Editing a minibinder against phosphoglycolate phosphatase

A lone histidine stands on a helix in one surface patch of phosphoglycolate phosphatase from Sandaracinus amylolyticus. Around it lie a short strand, charged loops and another helix. This patch was the target site for a 69-residue minibinder. Every structure and binding effect described here was computed, and none was measured.

The target sequence: MTAVIFDLDGTLIDSLADIAASLNHALAEAGLPTHTIDEVRGLVGYGASELVRGALPPEHRDARFADVLARYRARYRSHLIVETRPYEGIVEVLEALDARGIAKAVLTNKPHAASVELVEQLFARFRFDAVLGQKDGIPHKPDPTGALEIARALGVPPASIVFVGDGDTDMRTARSAGMLAVGCLWGFRDRAALEAAGAHHLIAHPRELLPIIDSRS

The starting binder: MREANRRSRLTRAQRRALRDLADESDVPYLAKVGPVDEDGRSSLQVFLLTEGPEADRLERRIREFVARV

Here is the predicted structure of the unmutated complex.
């Protein structure tokens, strides 16, 4: 049986604008320089701590980190879905997975509570047999632990799982966990980054996932 | 890993309360989510990923919460 693990930000949901807005709000409140959307895109995917750390001027990083992280988390919690929407084609792919009896899961470096809420609100009519976001006690991607915990919860071997993500961390996670690495070109990283991180397949549209899944059946 | 609650048809408010309860603890957990029915009810199943006294306490609190709904 084939199952699919999805990343959330940049894969299932187009969330960059909301993340950037909350990050820039927190920085501005703290009297610190803000960032362009393109700069923020380069910082997303490594967890909230690394997002904030990378956004801070080096000379302020140690002194301001805890304050800006707290401001960002508070702002984002109350502005979770302003511009955020599923990417075009995602809902159709989720329907096609249901028609095939294929289990769906999420593994994200986004905070766990926010991740569960986003999945529930934006994908209300779908079942996700495993959702795992960032929480203390589980190393985040590219560490394979979260992916392997999902495989165990689904009761399937890692080799039967397709891991779909838009980041270098996703490709490295999939490779370390013994899963098929499928890179998404519509998200936050380009082809070269995904290839360098070990992608087995690259797809430009969500529907292109289905032939890959069907060839493994 | 252990399942801390049975599948149940929880309201949105009850699911939020269950998430808040689970997130008060440092115990990592995996969630099974959805689907949401036409009345806004859904399951939210919690599977604890560690063992020990803190996991035991969280499991008891979750079971008590679910028993109350």
């Amino acid at each position: 049986m084939t199952a699919v693990i999805f990343d959330l930000d940049g894969t299932l949901i187009d969330s960059l604008a909301d993340i950037a807005a909350s990050l820039n709000h927190a920085l501005a409140e703290a009297g610190l320089p803000t960032h362009t959307i393109d700069e923020v895109r380069g910082l997303v995917g490594y967890g909230a701590s690394e997002l904030v750390r990378g956004a801070l001027p080096p000379e302020h990083r140690d002194a301001r980190f805890a304050d800006v992280l707290a401001r960002y988390r508070a702002r984002y919690r109350s502005h979770l879905i302003v511009e955020t929407r599923p990417y075009e084609g995602i809902v159709e792919v989720l329907e096609a997975l249901d028609a095939r009896g294929i289990a769906k899961a999420v593994l994200t470096n986004k905070p766990h509570a926010a991740s569960v809420e986003l999945v529930e609100q934006l994908f209300a009519r779908f079942r996700f047999d495993a959702v795992l976001g960032q929480k203390d006690g589980i190393p985040h991607k590219p560490d394979p632990t979260g992916a392997l915990e999902i495989a165990r919860a689904l009761g399937v071997p890692p080799a039967s799982i397709v891991f779909v993500g838009d980041g270098d961390t996703d490709m490295r996670t999939a490779r370390s966990a013994g899963m098929l690495a499928v890179g998404c070109l519509w998200g936050f990283r380009d082809r070269a980054a995904l290839e360098a991180a070990g992608a087995h397949h690259l797809i430009a549209h969500p529907r292109e996932l289905l032939p890959i899944i069907d060839s493994r059946s | 890993m252990r399942e801390a609650n049975r599948r149940s048809r929880l309201t949105r408010a009850q699911r939020r309360a269950l998430r808040d309860l689970a997130d008060e603890s440092d115990v990592p957990y995996l969630a099974k989510v959805g689907p949401v029915d036409e009345d806004g009810r859904s399951s939210l199943q919690v599977f604890l990923l560690t063992e020990g006294p803190e996991a035991d306490r969280l499991e008891r609190r979750i079971r008590e919460f679910v028993a109350r709904v």

In the starting model, the binder's first strand paired with the target's backbone at Phe128 and Val131, while its first helix offered Arg15 and Arg19 to the target's Glu120. A script chose the edits, all in the binder, and each mutant was built on the running best, initially the starting design.

The first mutant was p.Leu30Gln. Leu30, on the binder's pairing strand, had nestled against the target's Ala130, Ile150 and Ala153. Set against the running best, this variant was predicted to bind far more weakly. Gln30 rested on the target's Leu132 instead, and the binder's Tyr29 lost its backbone hydrogen bond to the target's His112. A polar amide probably suited that greasy hollow poorly.

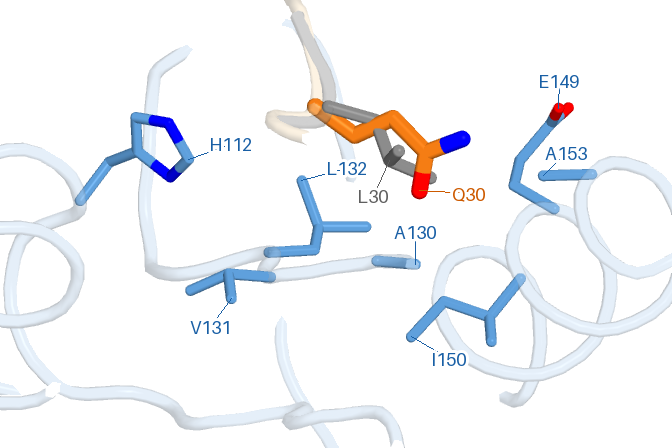
The p.Leu30Gln site beside the target's Ala130, Leu132, Ile150 and Ala153, with the old side chain gray, the new one orange and target residues blue. Throughout, dashed lines are the polar contacts of just the one model drawn; only those that persist from model to model count as bonds in the text.

Further along the strand came p.Val33Asn. Valine had lain against the target's Glu120 and Val131, with a backbone hydrogen bond to Phe128. The modelled bond with the target was much weaker than in the running best. Asn33 kept the backbone link but neither side-chain contact, and the binder's Leu30 slipped off the target's Ile150 and Ala153. Valine is nonpolar and favors strands, and asparagine's lack of both traits may have unsettled the pairing.

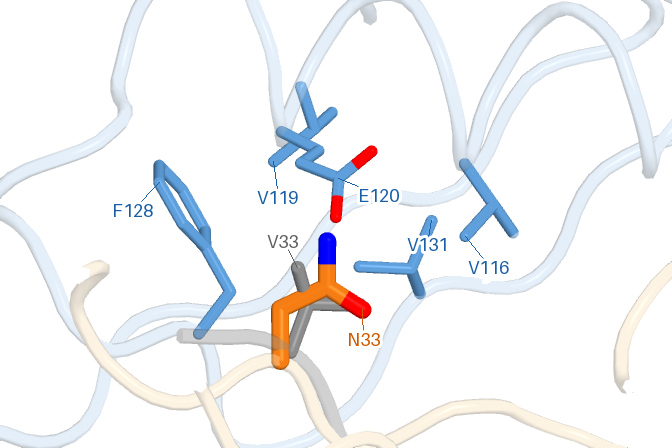
The p.Val33Asn site with the target's Glu120, Phe128 and Val131.

The mutant p.Met1Leu/p.Asp23Ile/p.Lys32Asn/p.Leu49Ile made four edits. On the target, Met1 had touched Ala153, Asp23 had grazed His112, Ala113 and Lys135, Lys32 had lain on Asp129 near Arg127, and Leu49 had covered Leu132 and Ile138. In the prediction it looked like a far worse binder than the running best. No reliable complex emerged, so there were no new contacts to read and no single edit to blame.

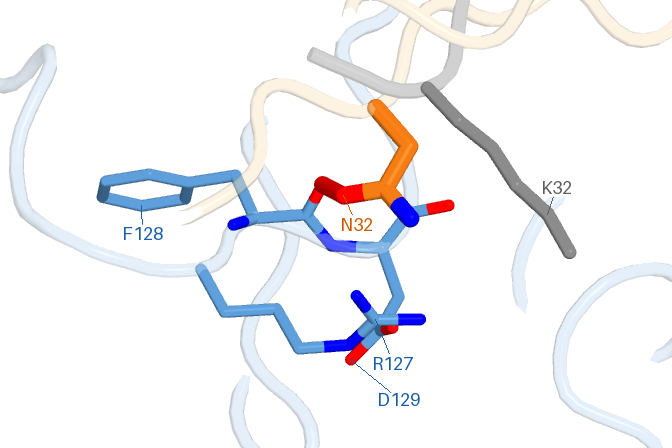
The p.Lys32Asn site with the target's Arg127, Phe128 and Asp129.

Next was p.Arg7His/p.Asp26Glu/p.Val33Ile/p.Pro35Trp. Arg7 had no lasting target contact, Asp26 sat near the like charge of the target's Asp136, Val33 met its Glu120 and Val131, and Pro35 lay along its Arg125, Phe126 and Arg127. The variant and the running best were predicted to bind about equally. Ile33 additionally reached the target's Val116 and Val119, Trp35 lost Arg127, and Glu26 only skimmed the surface. Isoleucine, branched and nonpolar like valine, seemed acceptable, though gains and losses could have cancelled.

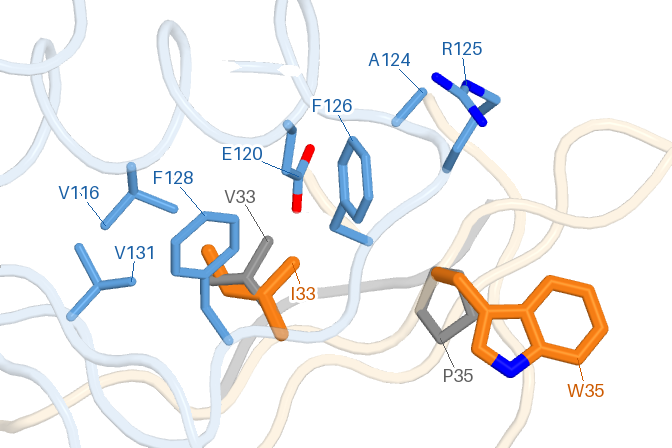
The p.Val33Ile and p.Pro35Trp sites with the target's Val116, Glu120, Arg125, Phe126 and Val131.

With p.Leu30Gly, the side chain that had met the target's Ala130, Ile150 and Ala153 was removed altogether. The computed bond with the target was weaker than in the running best. Gly30 made only glancing contact, and Tyr29 again lost its hydrogen bond, but the binder's Phe47 now touched the target's Ala130 and Ala153. That partial substitute may explain why glycine cost less than glutamine.

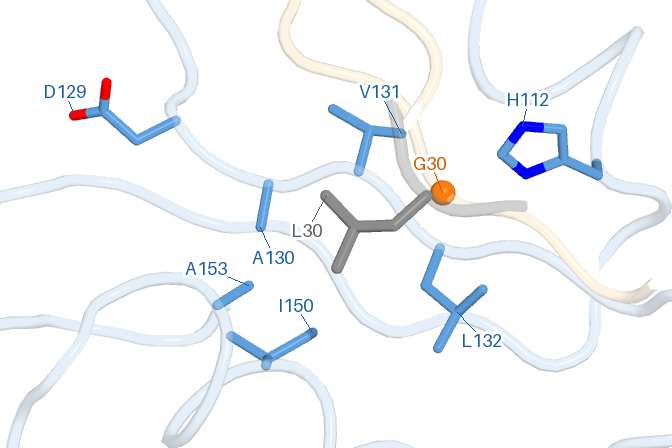
The p.Leu30Gly site with the target's Ala130, Ile150 and Ala153.

Then came p.Pro28Val/p.Ala31Ile/p.Gly34Asn/p.Val36Arg. On the target, Pro28 had rested on Gly137 and Ile138, Gly34 had brushed Phe126 and Arg127, and Ala31 and Val36 had paired backbones with Val131 and Ala124 respectively. This was modelled as a much worse binder than the running best. The new residues largely kept those contacts, but the binder's Tyr29 lost its hydrogen bond to the target's His112, and Val33 left the target's Glu120. Extra bulk may have shifted the strand, at a cost that new salt bridges elsewhere did not repay.

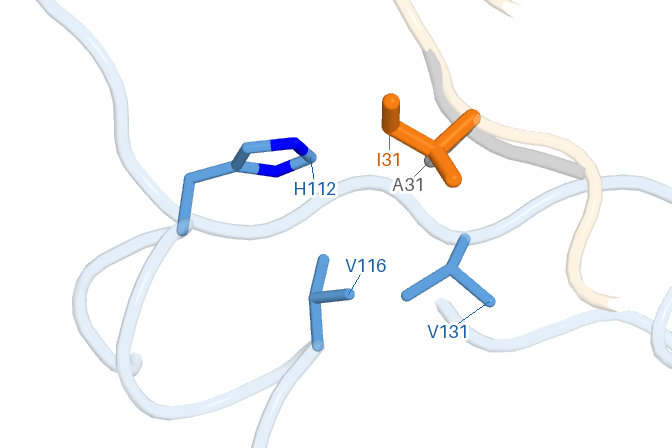
The p.Ala31Ile site with the target's His112, Val116 and Val131.

The edit p.Ser25Thr fell in the loop before the strand, where serine's backbone hydrogen-bonded to the target's Lys135. Predicted binding was about the same for the variant and the running best. Thr25 kept the bond, which presumably had little to do with the side chain.

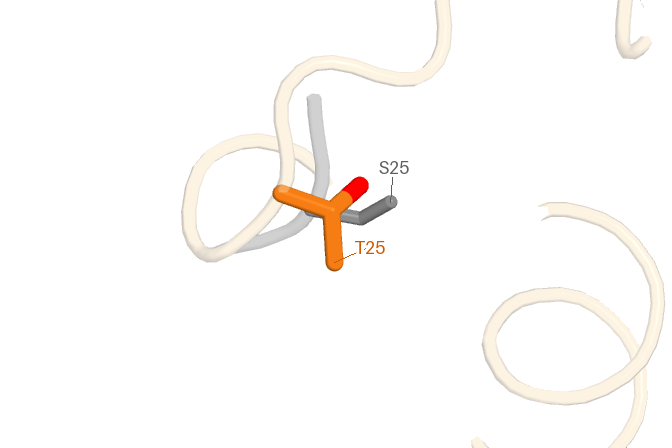
The p.Ser25Thr site, with no target residue close enough to draw.

In p.Ala22Ile/p.Tyr29Arg/p.Pro35Leu/p.Ser43Met, the replaced Tyr29 had leaned on the target's His112 and Lys135, and Pro35 on its Arg125 to Arg127. Ala22 had only grazed the target's Lys135, and Ser43 had no regular partner. The bond with the target was expected to be far weaker than in the running best. The binder found no convincing placement. Trading an aromatic ring for a positive charge beside a lysine was one plausible cause, but it was never tested alone.

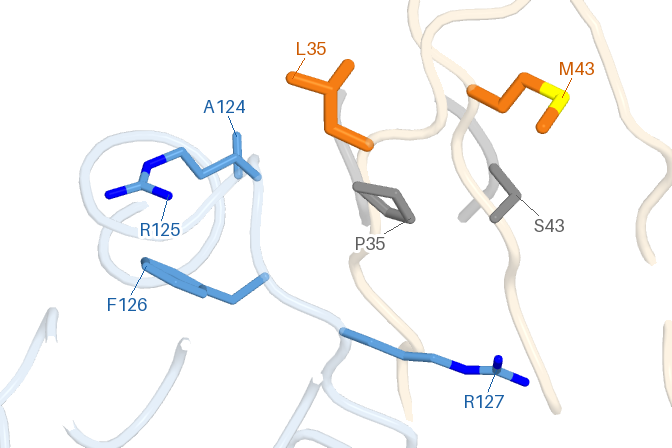
The p.Pro35Leu and p.Ser43Met sites with the target's Ala124, Arg125, Phe126 and Arg127.

The single edit p.Pro35Ala replaced the loop proline that had lain along the target's Arg125, Phe126 and Arg127. The variant looked, by prediction, like a better binder than the running best, and took its place. Ala35 touched only Arg125 and Phe126, and the binder's Asp26 no longer crowded the target's Asp136. The binder's Lys32 also had a salt bridge to the target's Asp129 in this design. Removing the rigid ring may have let the loop settle more comfortably.

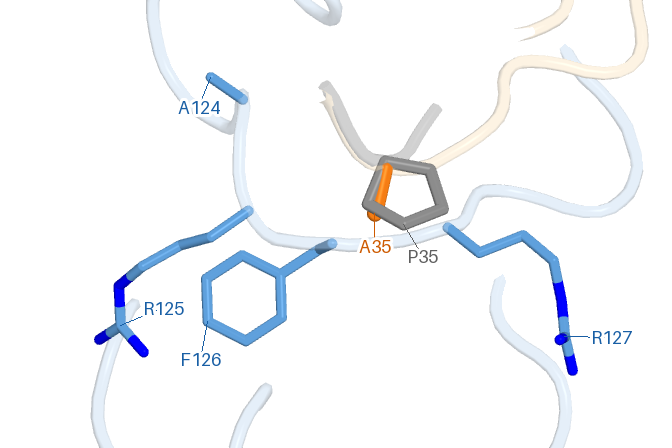
The p.Pro35Ala site with the target's Arg125, Phe126 and Arg127.

With Ala35 carried forward, p.Val36Ala trimmed its neighbor, which both touched the target's Ala124 and paired backbones with it. Against the running best, computed binding was essentially unchanged. Ala36 preserved both interactions, suggesting that valine's extra methyl groups added little. The edit was set aside.

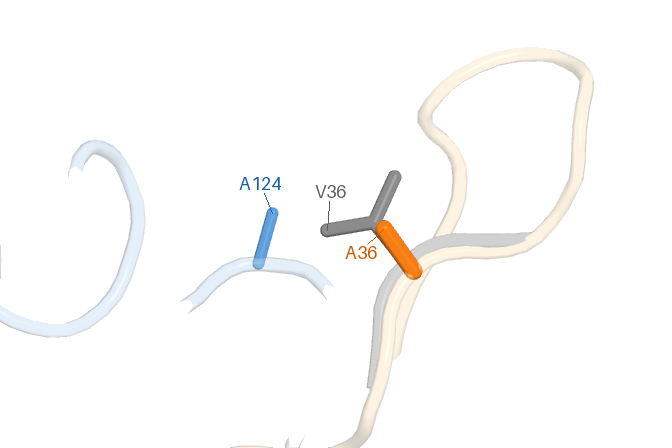
The p.Val36Ala site with the target's Ala124.

The edit p.Lys32Arg changed the strand residue that formed a salt bridge with the target's Asp129. The predicted bond was about as strong as in the running best. Arg32 kept the bridge and added hydrogen bonds to the target's backbone at Asp129 and Ala153, but also pressed against its positive Arg127. Repulsion may have offset the new bonds, and lysine stayed.

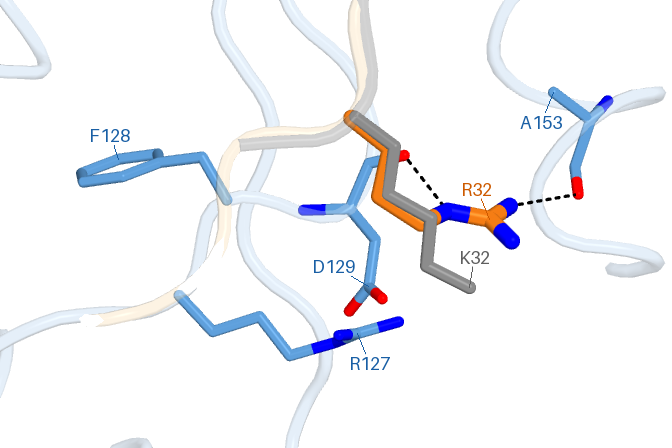
The p.Lys32Arg site with the target's Arg127, Asp129 and Ala153.

Next, p.Ala35Ser added a hydroxyl to the residue touching the target's Arg125 and Phe126. In the model, it looked neither better nor worse as a binder than the running best. Ser35 met the same two residues, so either small side chain appeared to fit, and alanine was retained.

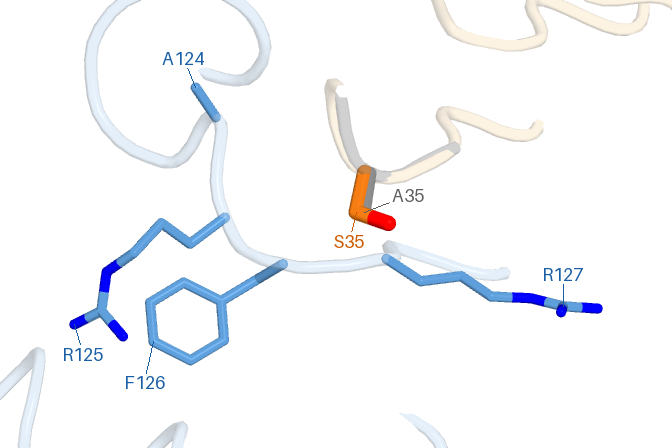
The p.Ala35Ser site with the target's Arg125 and Phe126.

The mutant p.Ser25Pro revisited the backbone hydrogen bond to the target's Lys135. Compared with the running best, it was predicted to bind far more weakly. No trustworthy arrangement of the two proteins emerged. Unlike serine or threonine, proline restricts the backbone and lacks an amide hydrogen, so it may have disrupted the loop leading into the strand.

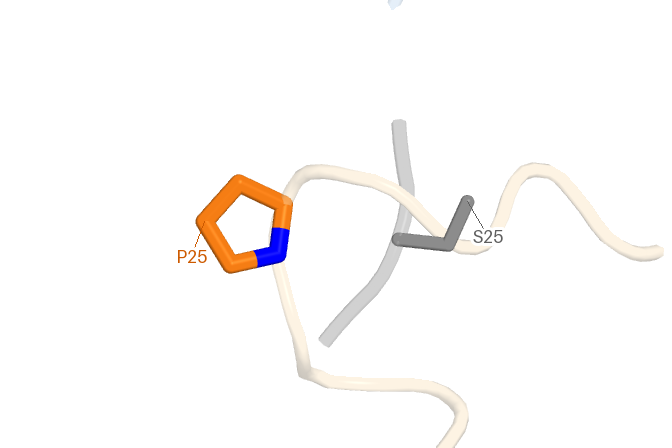
The p.Ser25Pro variant laid onto the earlier design's pose, with no target residue close enough to draw.

In p.Arg19Ala/p.Asp26Met/p.Lys32Glu/p.Gly34Val, the replaced Arg19 and Lys32 had formed salt bridges with the target's Glu120 and Asp129 respectively. Asp26 and Gly34 had merely skimmed the target's loops. The modelled bond was much weaker than in the running best. There was no dependable complex to inspect. Removing two positive partners and putting an acid opposite Asp129 could account for this, though the edits could not be separated.

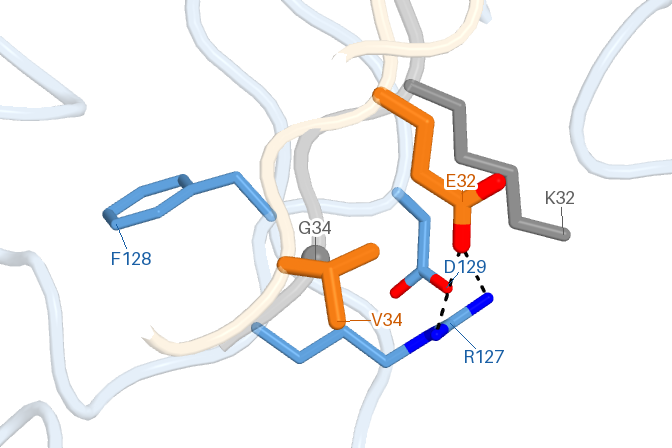
The p.Lys32Glu and p.Gly34Val sites with the target's Arg127, Phe128 and Asp129.

Another mutant was p.Ser8Val/p.Asp23Glu/p.Lys32Arg/p.Val36Ala. Ser8 had no consistent target contact, while Asp23, on the first helix, just brushed the target's His112, Ala113 and Lys135. Lys32 bridged to the target's Asp129, and Val36 held its Ala124. This was predicted to be a better binder than the running best, and all four edits were carried forward. Glu23 lay against Ala113 and formed a salt bridge with Lys135. Val8 stayed clear of the target, and Arg32 and Ala36 behaved as they had alone, when neither helped. Glutamate's longer reach was therefore a tempting explanation, but no mutant isolated it.

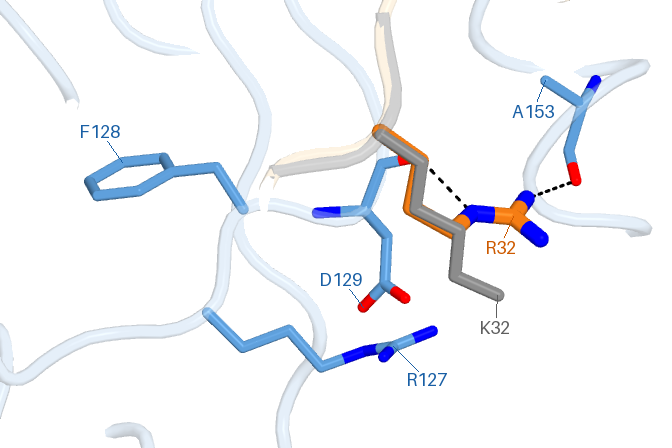
The p.Lys32Arg edit of this mutant with the target's Arg127, Asp129 and Ala153.

The edit p.Arg12Pro altered a first-helix residue that only grazed the target's Gln121. The variant and the running best were expected to bind about the same. Pro12 had no steady target contact, so little was probably at stake there, and the edit was not kept.

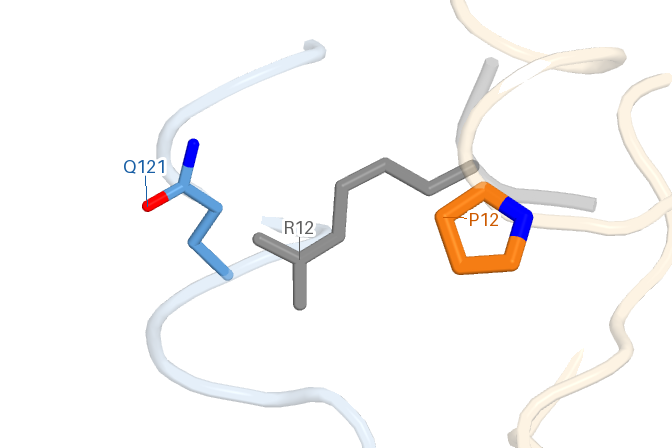
The p.Arg12Pro site with the target's Gln121.

The overall best was p.Ser8Val/p.Asp23Glu/p.Lys32Arg/p.Pro35Ala/p.Val36Ala, with a confidently modelled interface and far better predicted binding than the start.

Its sequence: MREANRRVRLTRAQRRALRDLAEESDVPYLARVGAADEDGRSSLQVFLLTEGPEADRLERRIREFVARV

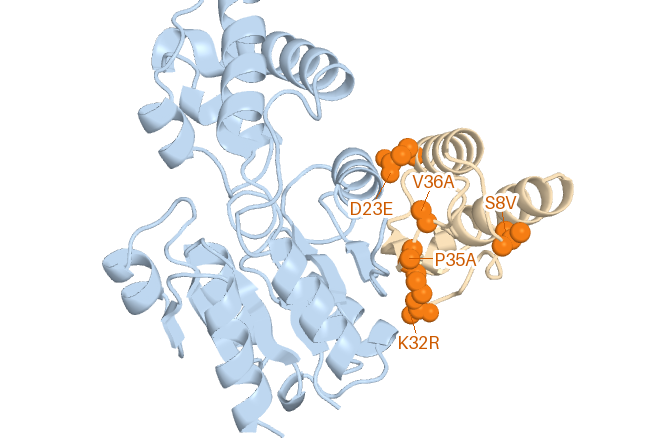
The whole final complex, with the target pale blue, the binder pale orange and side chains that differ from the start as orange spheres.

For this target, the predictions favored a binder that paired its backbone at positions 31, 33 and 36 with the target's Val131, Phe128 and Ala124. They favored leucine at binder position 30, against the target's Ala130, Ile150 and Ala153, a branched nonpolar residue at 33, and a small one, alanine or serine, at 35. Binder position 25 accepted serine or threonine, and 36 valine or alanine.

Around that core, the preferred design placed Tyr29 against the target's His112 and Lys135, and Pro28 and Leu49 on its Ile138. Its charges complemented the target's, with Arg15 and Arg19 facing Glu120, Arg32 (or lysine) facing Asp129, and Glu23 reaching Lys135, although the need for these contacts was never tested singly. The predictions most clearly disfavored glutamine or glycine at binder position 30, asparagine at 33 and proline at 25.